Antibody Fv variants against TusB

The target was Protein TusB from Pectobacterium carotovorum subsp. carotovorum.

Target sequence: MLHTLSCSPYHADLDTLLRGLDKGDALVLLQDGVIAALAGGNIIHRLLDSAVPLYALRPDVVARGMTEQISNSAVLIGYNEFVQLTVEHPQQLAW

Starting Fv, numbered sequentially along each chain: VH: QVQLVQSGAEVKKPGASVKVSCKAFGYTFTSYVIHWVRQAPGQGLEWVGWIHPLFGITRYAQKFQGRVTMTRDTSISTAYMELSRLRSDDTAVYYCARPNIYLPVHAFDYWGQGTMVTVSS VL: DIQMTQSPSSVSASVGDRVTIACQASQSLGNALNWYQQRPGKAPQLLIYKASSLQSGVPSRFSGSGSGTDFTLTINSLQPEDFATYYCQQLERFPSTFGGGTKLEIK

Predicted complex (target, then binder):
Amino acid sequence: MLHTLSCSPYHADLDTLLRGLDKGDALVLLQDGVIAALAGGNIIHRLLDSAVPLYALRPDVVARGMTEQISNSAVLIGYNEFVQLTVEHPQQLAW
Amino acid sequence: QVQLVQSGAEVKKPGASVKVSCKAFGYTFTSYVIHWVRQAPGQGLEWVGWIHPLFGITRYAQKFQGRVTMTRDTSISTAYMELSRLRSDDTAVYYCARPNIYLPVHAFDYWGQGTMVTVSS
Amino acid sequence: DIQMTQSPSSVSASVGDRVTIACQASQSLGNALNWYQQRPGKAPQLLIYKASSLQSGVPSRFSGSGSGTDFTLTINSLQPEDFATYYCQQLERFPSTFGGGTKLEIK
Repeated sequence: MLHTLSCSPYHADLDTLLRGLDKGDALVLLQDGVIAALAGGNIIHRLLDSAVPLYALRPDVVARGMTEQISNSAVLIGYNEFVQLTVEHPQQLAW
Repeated sequence: QVQLVQSGAEVKKPGASVKVSCKAFGYTFTSYVIHWVRQAPGQGLEWVGWIHPLFGITRYAQKFQGRVTMTRDTSISTAYMELSRLRSDDTAVYYCARPNIYLPVHAFDYWGQGTMVTVSS
Repeated sequence: DIQMTQSPSSVSASVGDRVTIACQASQSLGNALNWYQQRPGKAPQLLIYKASSLQSGVPSRFSGSGSGTDFTLTINSLQPEDFATYYCQQLERFPSTFGGGTKLEIK
């Protein structure tokens, strides 16, 4: 399943999101959700412990001036890569 | 059984380029990022960068930006690292490594055997 | 970049000894710290991830501890195969960085 987070992780039910992540899933951070990928914070640590691939949409990261602060374990993707992920994961869950 | 097998040793002159290969076995190649790490003789480990094999997206340590290019060929499950404008201090063993995304912090649980690159005049 | 300072740079010890190796990070890592063992002429091997979790197949005489900026690898009752170089690593922050290594030699 492809999970998306488009709002600030501080305003989302992160505990429920993390419990819903299973082996074979992926998580894409969009819009204000890209804040969750900032290195050195508690949120990124919890995401990496979930053991799913972590992506952040590059236009949303750049728009917020965060490119240099994104964790090395998150892959910055464009819109084309995001579309490819939706093909590879036919079921999607927005958070 | 997961295995990373690298190309053989190379001897190069300063100013040349070298391209090291890393062939993956025993897993879905496009599912895992491949990291490259080097080690000069008698020295410690130095991270070079990574490539995501599905998308070809890369991230390089600033020290290597502009001199390193990482590519892959998904049809033969092989990652490549090319280093250009070689200097004598590029003499090192070059390793590819795979993180295990099922381990917290994505630690490297598999390494290639290493490829010695010697740069001498 | 996160500087990773290992100490000591080398240590001489005998079989059966207990050895501790320190790693200090220039910024807090929480517990996102890995330890690798490298035997001469071999690729590194993962020993410990997330500061204190033993990788599968690693003997229980190895243990890791610490968080934040200060981390320790302890080897209880050294065996002949433990004479190697040990590296700490952080991967979470860009760029990934390793400590300078600690060479463990037979006395």

Every structure and binding outcome here was computed, and none came from an experiment.

Design 1. Heavy Leu54→Arg with light Glu92→Thr was a large predicted loss for binding against the starting Fv, which remained the reference. Heavy Leu54 in CDR-H2 had only grazed target Glu88, while the backbone of light Glu92 in CDR-L3 had hydrogen-bonded to target Ser71 and Asn72. The variant could not be placed reliably on the target, so its contacts could not show which mutation hurt.

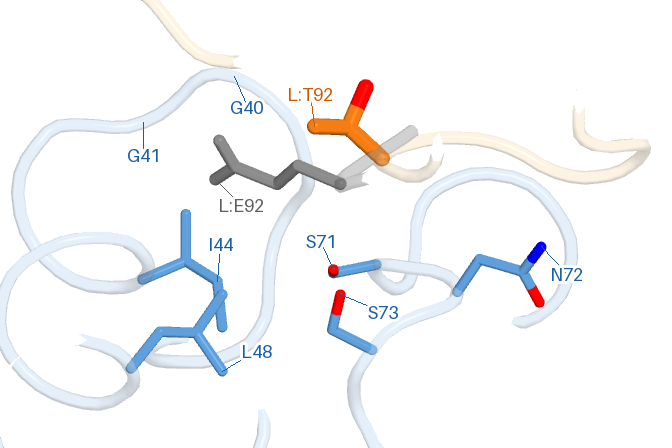
Light Glu92→Thr, with the old side chain gray, the new one orange, and target residues including Gly40, Ser71 and Asn72 blue. These views use one predicted model apiece and draw its polar contacts as dashes; some don't hold up in repeat predictions, and the text doesn't count them.

Design 2. With heavy Pro99→Gly, heavy Pro104→Gly and light Glu92→Asp, modelled binding moved upward. Neither CDR-H3 position made much contact before or after. Light Asp92 kept the backbone bond to target Asn72 and hydrogen-bonded to target His45, Ser71 and the Gly40 backbone, although heavy His52 lost its bond to target Tyr55. The shorter acid may have fitted this polar site better, or the glycines may have relaxed their loop. All three mutations entered the reference.

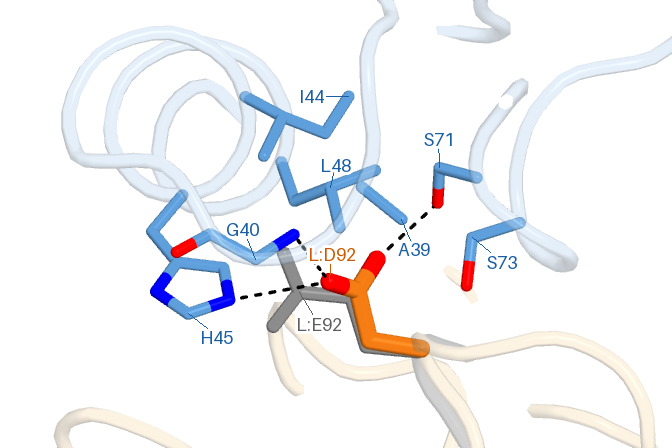
Light Glu92→Asp beside target Gly40, His45 and Ser71.

Design 3. According to the prediction, light Arg93→Phe made the binder slightly better at holding the target. The CDR-L3 arginine had only brushed target Ala39, Gly40 and Asn72, whereas the ring lay against Ala39 and Gly40. Such small residues leave backbone exposed, which plausibly suited a flat side chain. Heavy His106 gained a hydrogen bond to target Ser73, and light Leu91 lost its backbone bond to target Asn72. The mutation was kept.

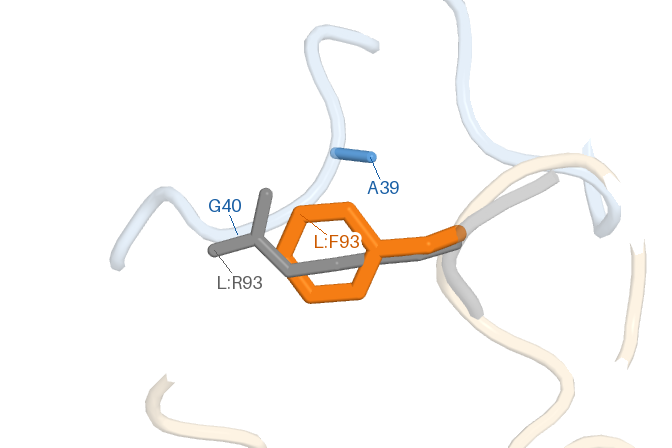
Light Arg93→Phe with target Ala39 and Gly40.

Design 4. Bearing heavy Val33→Lys and light Leu91→Asn, the binder was predicted to bind more strongly. Heavy Val33 in CDR-H1 had made no lasting contact, but lysine reached the backbone of target Asn72, Ser73 and Ala74, where carbonyls can accept hydrogen bonds from its amine. In CDR-L3, light Asn91 replaced packing against target Asn72 with a hydrogen bond. CDR-H3 also gained packing against target Leu48 and Ala51, though heavy His106 lost its new bond. Better polar pairing with the target loop probably helped, but neither mutation was tested alone. Both were carried forward.

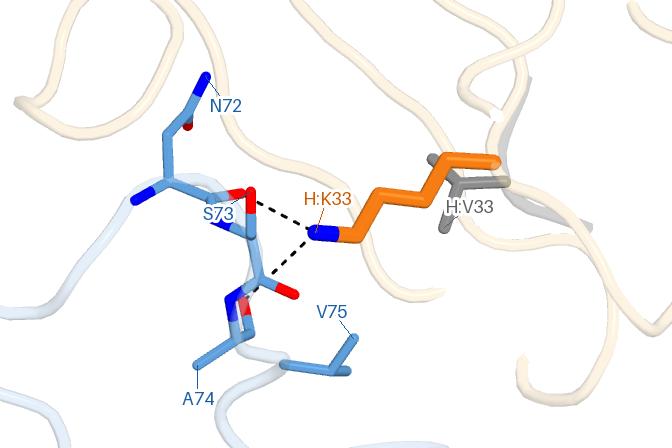
Heavy Val33→Lys alongside target Asn72, Ser73, Ala74 and Val75.

Design 5. Heavy Trp50→Ser with heavy Ile101→Met was computed to be about equivalent to the reference and was not kept. Serine in CDR-H2 gave up the tryptophan's hydrogen bonds to target Asn72 and its packing against Val75. In CDR-H3, isoleucine had covered target Ala51, Val52 and Pro53, while methionine held only Pro53. New contacts formed elsewhere with target Ser73 and Leu76, but they did not clearly explain why these losses cost so little.

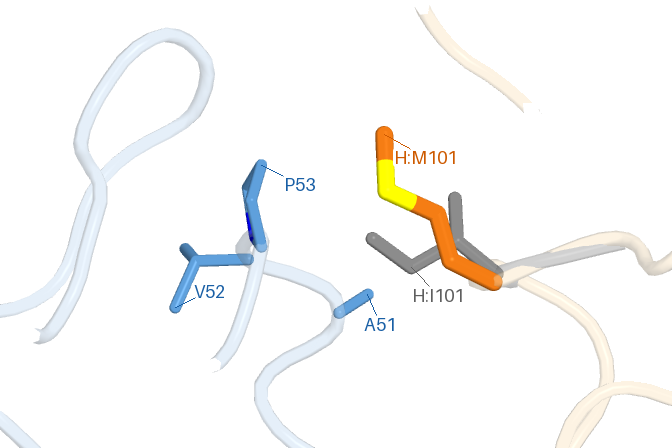
Heavy Ile101→Met near target Ala51, Val52 and Pro53.

Design 6. Light Asp92→Phe was a predicted loss for binding. The backbone bonds to target Ser71 and Asn72 survived, and the ring rested against target Ala39, Gly40, Ile44, His45 and Leu48. However, the side-chain hydrogen bonds to target Gly40, His45 and Ser71 disappeared. Broader nonpolar contact apparently could not substitute for a small polar group, and the reference kept aspartate.

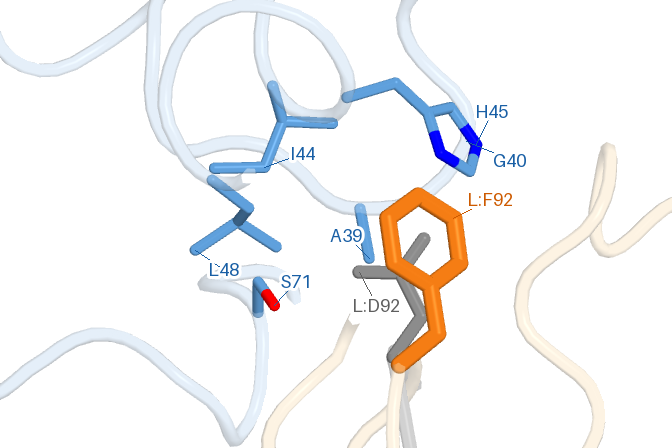
Light Asp92→Phe among target Ala39, Gly40, Ile44, His45, Leu48 and Ser71.

Design 7. After light Asp92→Ser, modelled binding moved neither up nor down appreciably. Serine lost the side-chain bonds to target Gly40 and Ser71 but preserved the bond to target His45 and those made by its own backbone. This suggested that a small hydrogen-bonding residue could suffice without a negative charge. The reference was unchanged.

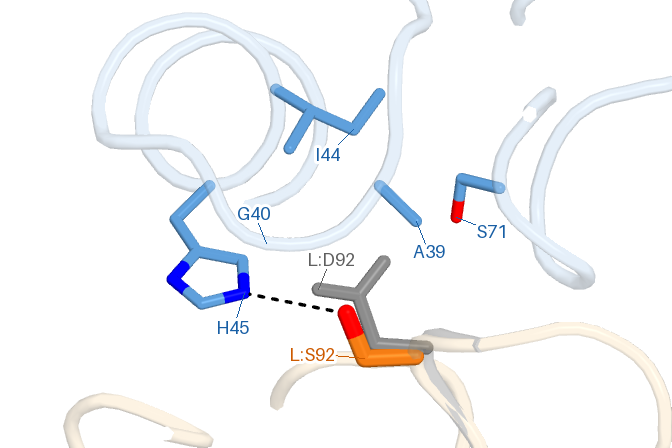
Light Asp92→Ser with target Gly40, His45 and Ser71.

Design 8. Heavy Ile57→Trp with light Asp92→Ser made the binder far worse at holding the target, according to the prediction. Heavy Ile57 in CDR-H2 had sat against target Val75 and Ile77. Tryptophan left Val75 and met target Arg58, Ile77 and Glu81, while neighbouring heavy Phe55 lost touch with Ile77. Light Ser92 also lacked its bond to target His45 this time. Since serine alone had been tolerated, the tryptophan was the likely cause, perhaps through excess bulk beside the target strand. Neither mutation was kept.

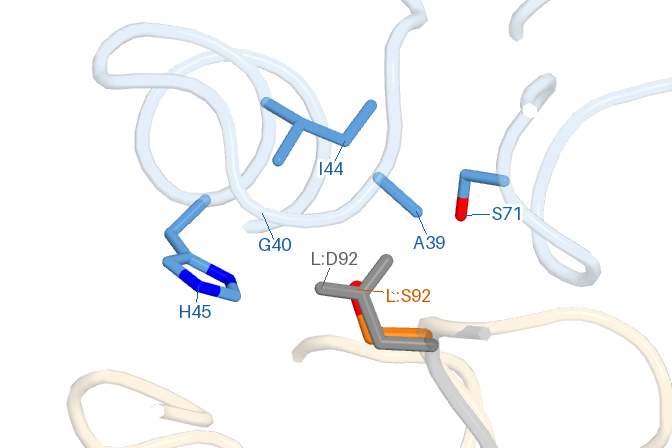
Light Asp92→Ser near target Ala39, Ile44, His45 and Ser71.

Design 9. Carrying light Phe94→Asn, the binder was expected to bind with about unchanged strength. The CDR-L3 ring had leaned on target Glu68, whereas asparagine only skimmed target Glu68 and Asn72. Some heavy-chain contacts with target Ala51, Tyr55 and Ala74 also dropped away. An aromatic ring against an acidic loop residue probably contributed little, and the reference stood.

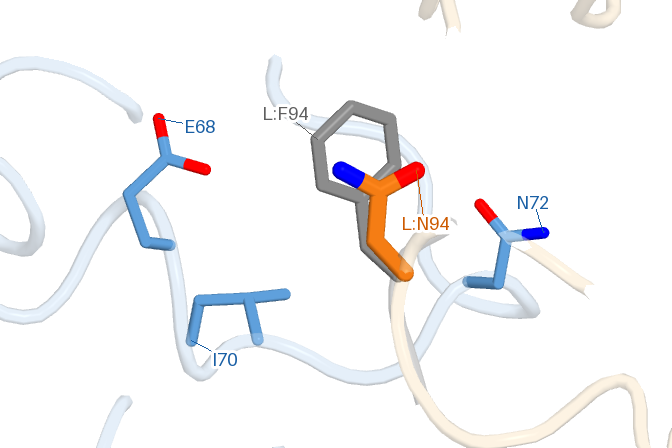
Light Phe94→Asn beside target Glu68, Ile70 and Asn72.

Design 10. Heavy Val105→Ile with heavy His106→Tyr came out roughly level with the reference in the model. Heavy residue 105 lost contact with target Leu48, and tyrosine took it up in place of the histidine's contact with target Ser73. Heavy Ile101 also left its patch, while heavy Tyr102 picked up target Pro53. CDR-H3 seemed to redistribute its packing without net benefit, and the pair was dropped.

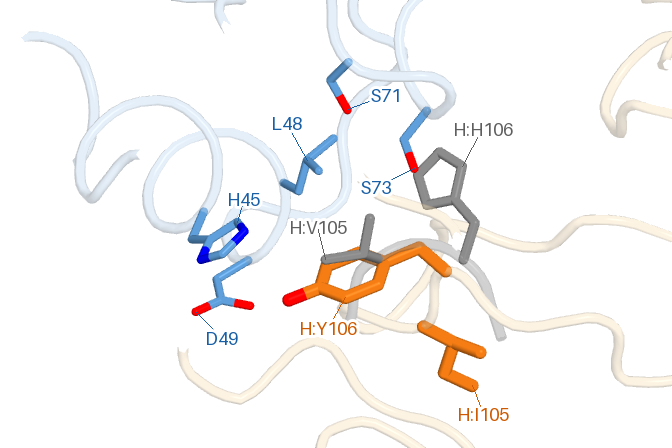
Heavy Val105→Ile and His106→Tyr with target His45, Leu48, Asp49 and Ser73.

Design 11. Heavy Phe55→Thr with heavy Gly104→Met was predicted to be roughly binding-neutral. The CDR-H2 ring had spanned target Tyr55, Ile77, Glu81, Gln84 and Leu85, of which threonine retained only Glu81. Methionine in CDR-H3 reached target His45, where glycine had just brushed target Leu48 and Asp49, and heavy His52 settled against target Tyr55. Gains may have offset losses, so this did not prove the ring dispensable. The reference stayed.

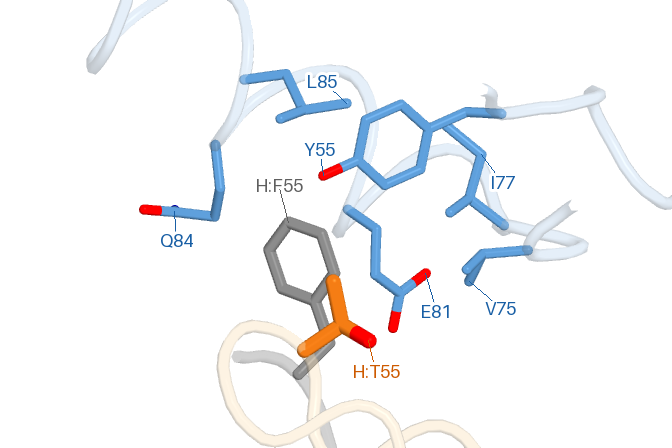
Heavy Phe55→Thr facing target Tyr55, Ile77, Glu81, Gln84 and Leu85.

Design 12. Following light Ala32→Asp and light Phe94→His, computed binding hardly moved. Light residue 32 in CDR-L1 stayed at the fringe of target His45. Light His94 traded packing against target Glu68 for a hydrogen bond to Asn72, while heavy Lys33 lost its bond to target Ala74. The exchange was apparently even, and neither mutation was adopted.

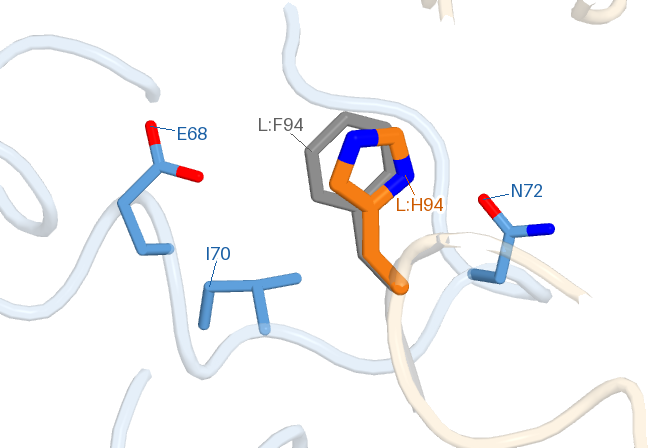
Light Phe94→His near target Glu68, Ile70 and Asn72.

Design 13. In the prediction, heavy Ile101→Leu left the binder about as good at holding the target. Leucine kept target Val52 and Pro53 but not Ala51, and heavy Phe55 lost contact with target Ile77. This nonpolar target loop seemed to accept either branching pattern. The reference retained isoleucine.

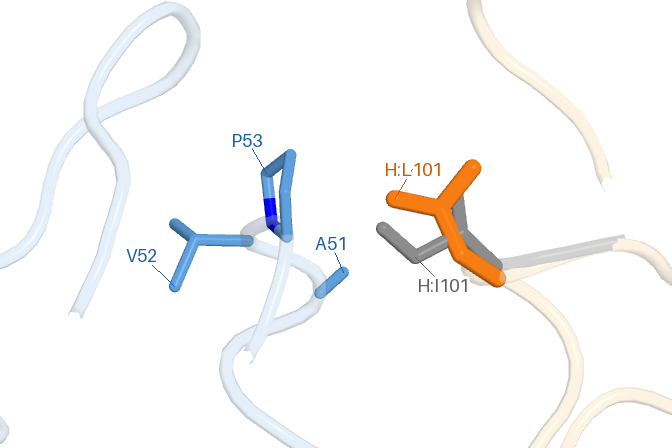
Heavy Ile101→Leu alongside target Ala51, Val52 and Pro53.

Design 14. With heavy Trp50→Leu and heavy Ile57→Val, the binder was predicted to bind slightly less strongly. Leucine lost the hydrogen bonds to target Asn72 and the packing against Val75, though heavy Arg59 gained a bond to Asn72. Valine only grazed target Val75 and Leu76, where isoleucine had packed against Val75 and Ile77. Design 5 had tolerated losing heavy Trp50, so shrinking both CDR-H2 residues may have left target Val75 poorly covered. The mutations were not tested separately, and neither was kept.

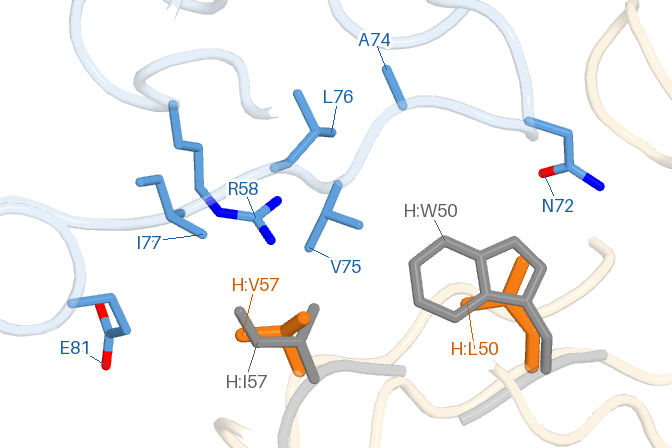
Heavy Trp50→Leu and Ile57→Val with target Asn72, Val75, Leu76 and Ile77.

Design 4 was the best overall, with a confidently modelled interface and far better predicted binding than the start. It carried heavy Val33→Lys, Pro99→Gly and Pro104→Gly, plus light Leu91→Asn, Glu92→Asp and Arg93→Phe.

Final sequence: VH: QVQLVQSGAEVKKPGASVKVSCKAFGYTFTSYKIHWVRQAPGQGLEWVGWIHPLFGITRYAQKFQGRVTMTRDTSISTAYMELSRLRSDDTAVYYCARGNIYLGVHAFDYWGQGTMVTVSS VL: DIQMTQSPSSVSASVGDRVTIACQASQSLGNALNWYQQRPGKAPQLLIYKASSLQSGVPSRFSGSGSGTDFTLTINSLQPEDFATYYCQQNDFFPSTFGGGTKLEIK

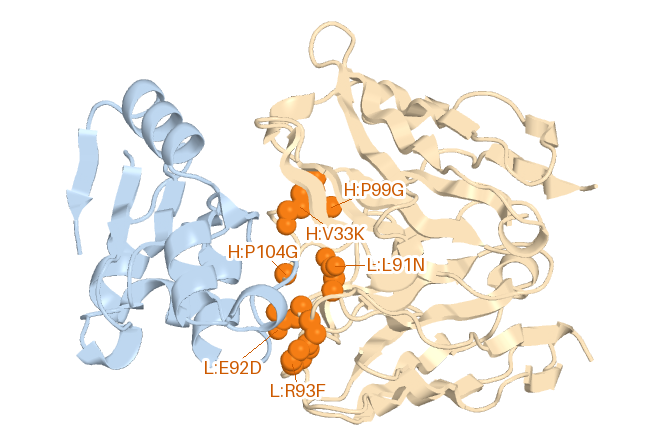
The whole final complex, with the target pale blue, the binder pale orange and side chains that differ from the start as orange spheres.

The predictions favored hydrogen bonding to the target loop from Ser71 to Ala74, using a long donor such as lysine at heavy 33 together with asparagine at light 91. They preferred a small polar residue, aspartate or serine, at light 92, and slightly favored phenylalanine at light 93 over target Ala39 and Gly40. Nonpolar packing came from heavy Phe55 and Ile57 around the target strands and from an aliphatic residue at heavy 101 against target Pro53. Light 94 and heavy 105 and 106 tolerated the changes tried. The things to avoid were a bulky aromatic at light 92 and probably at heavy 57, shrinking heavy 50 and 57 together, and pairing heavy Arg54 with light Thr92.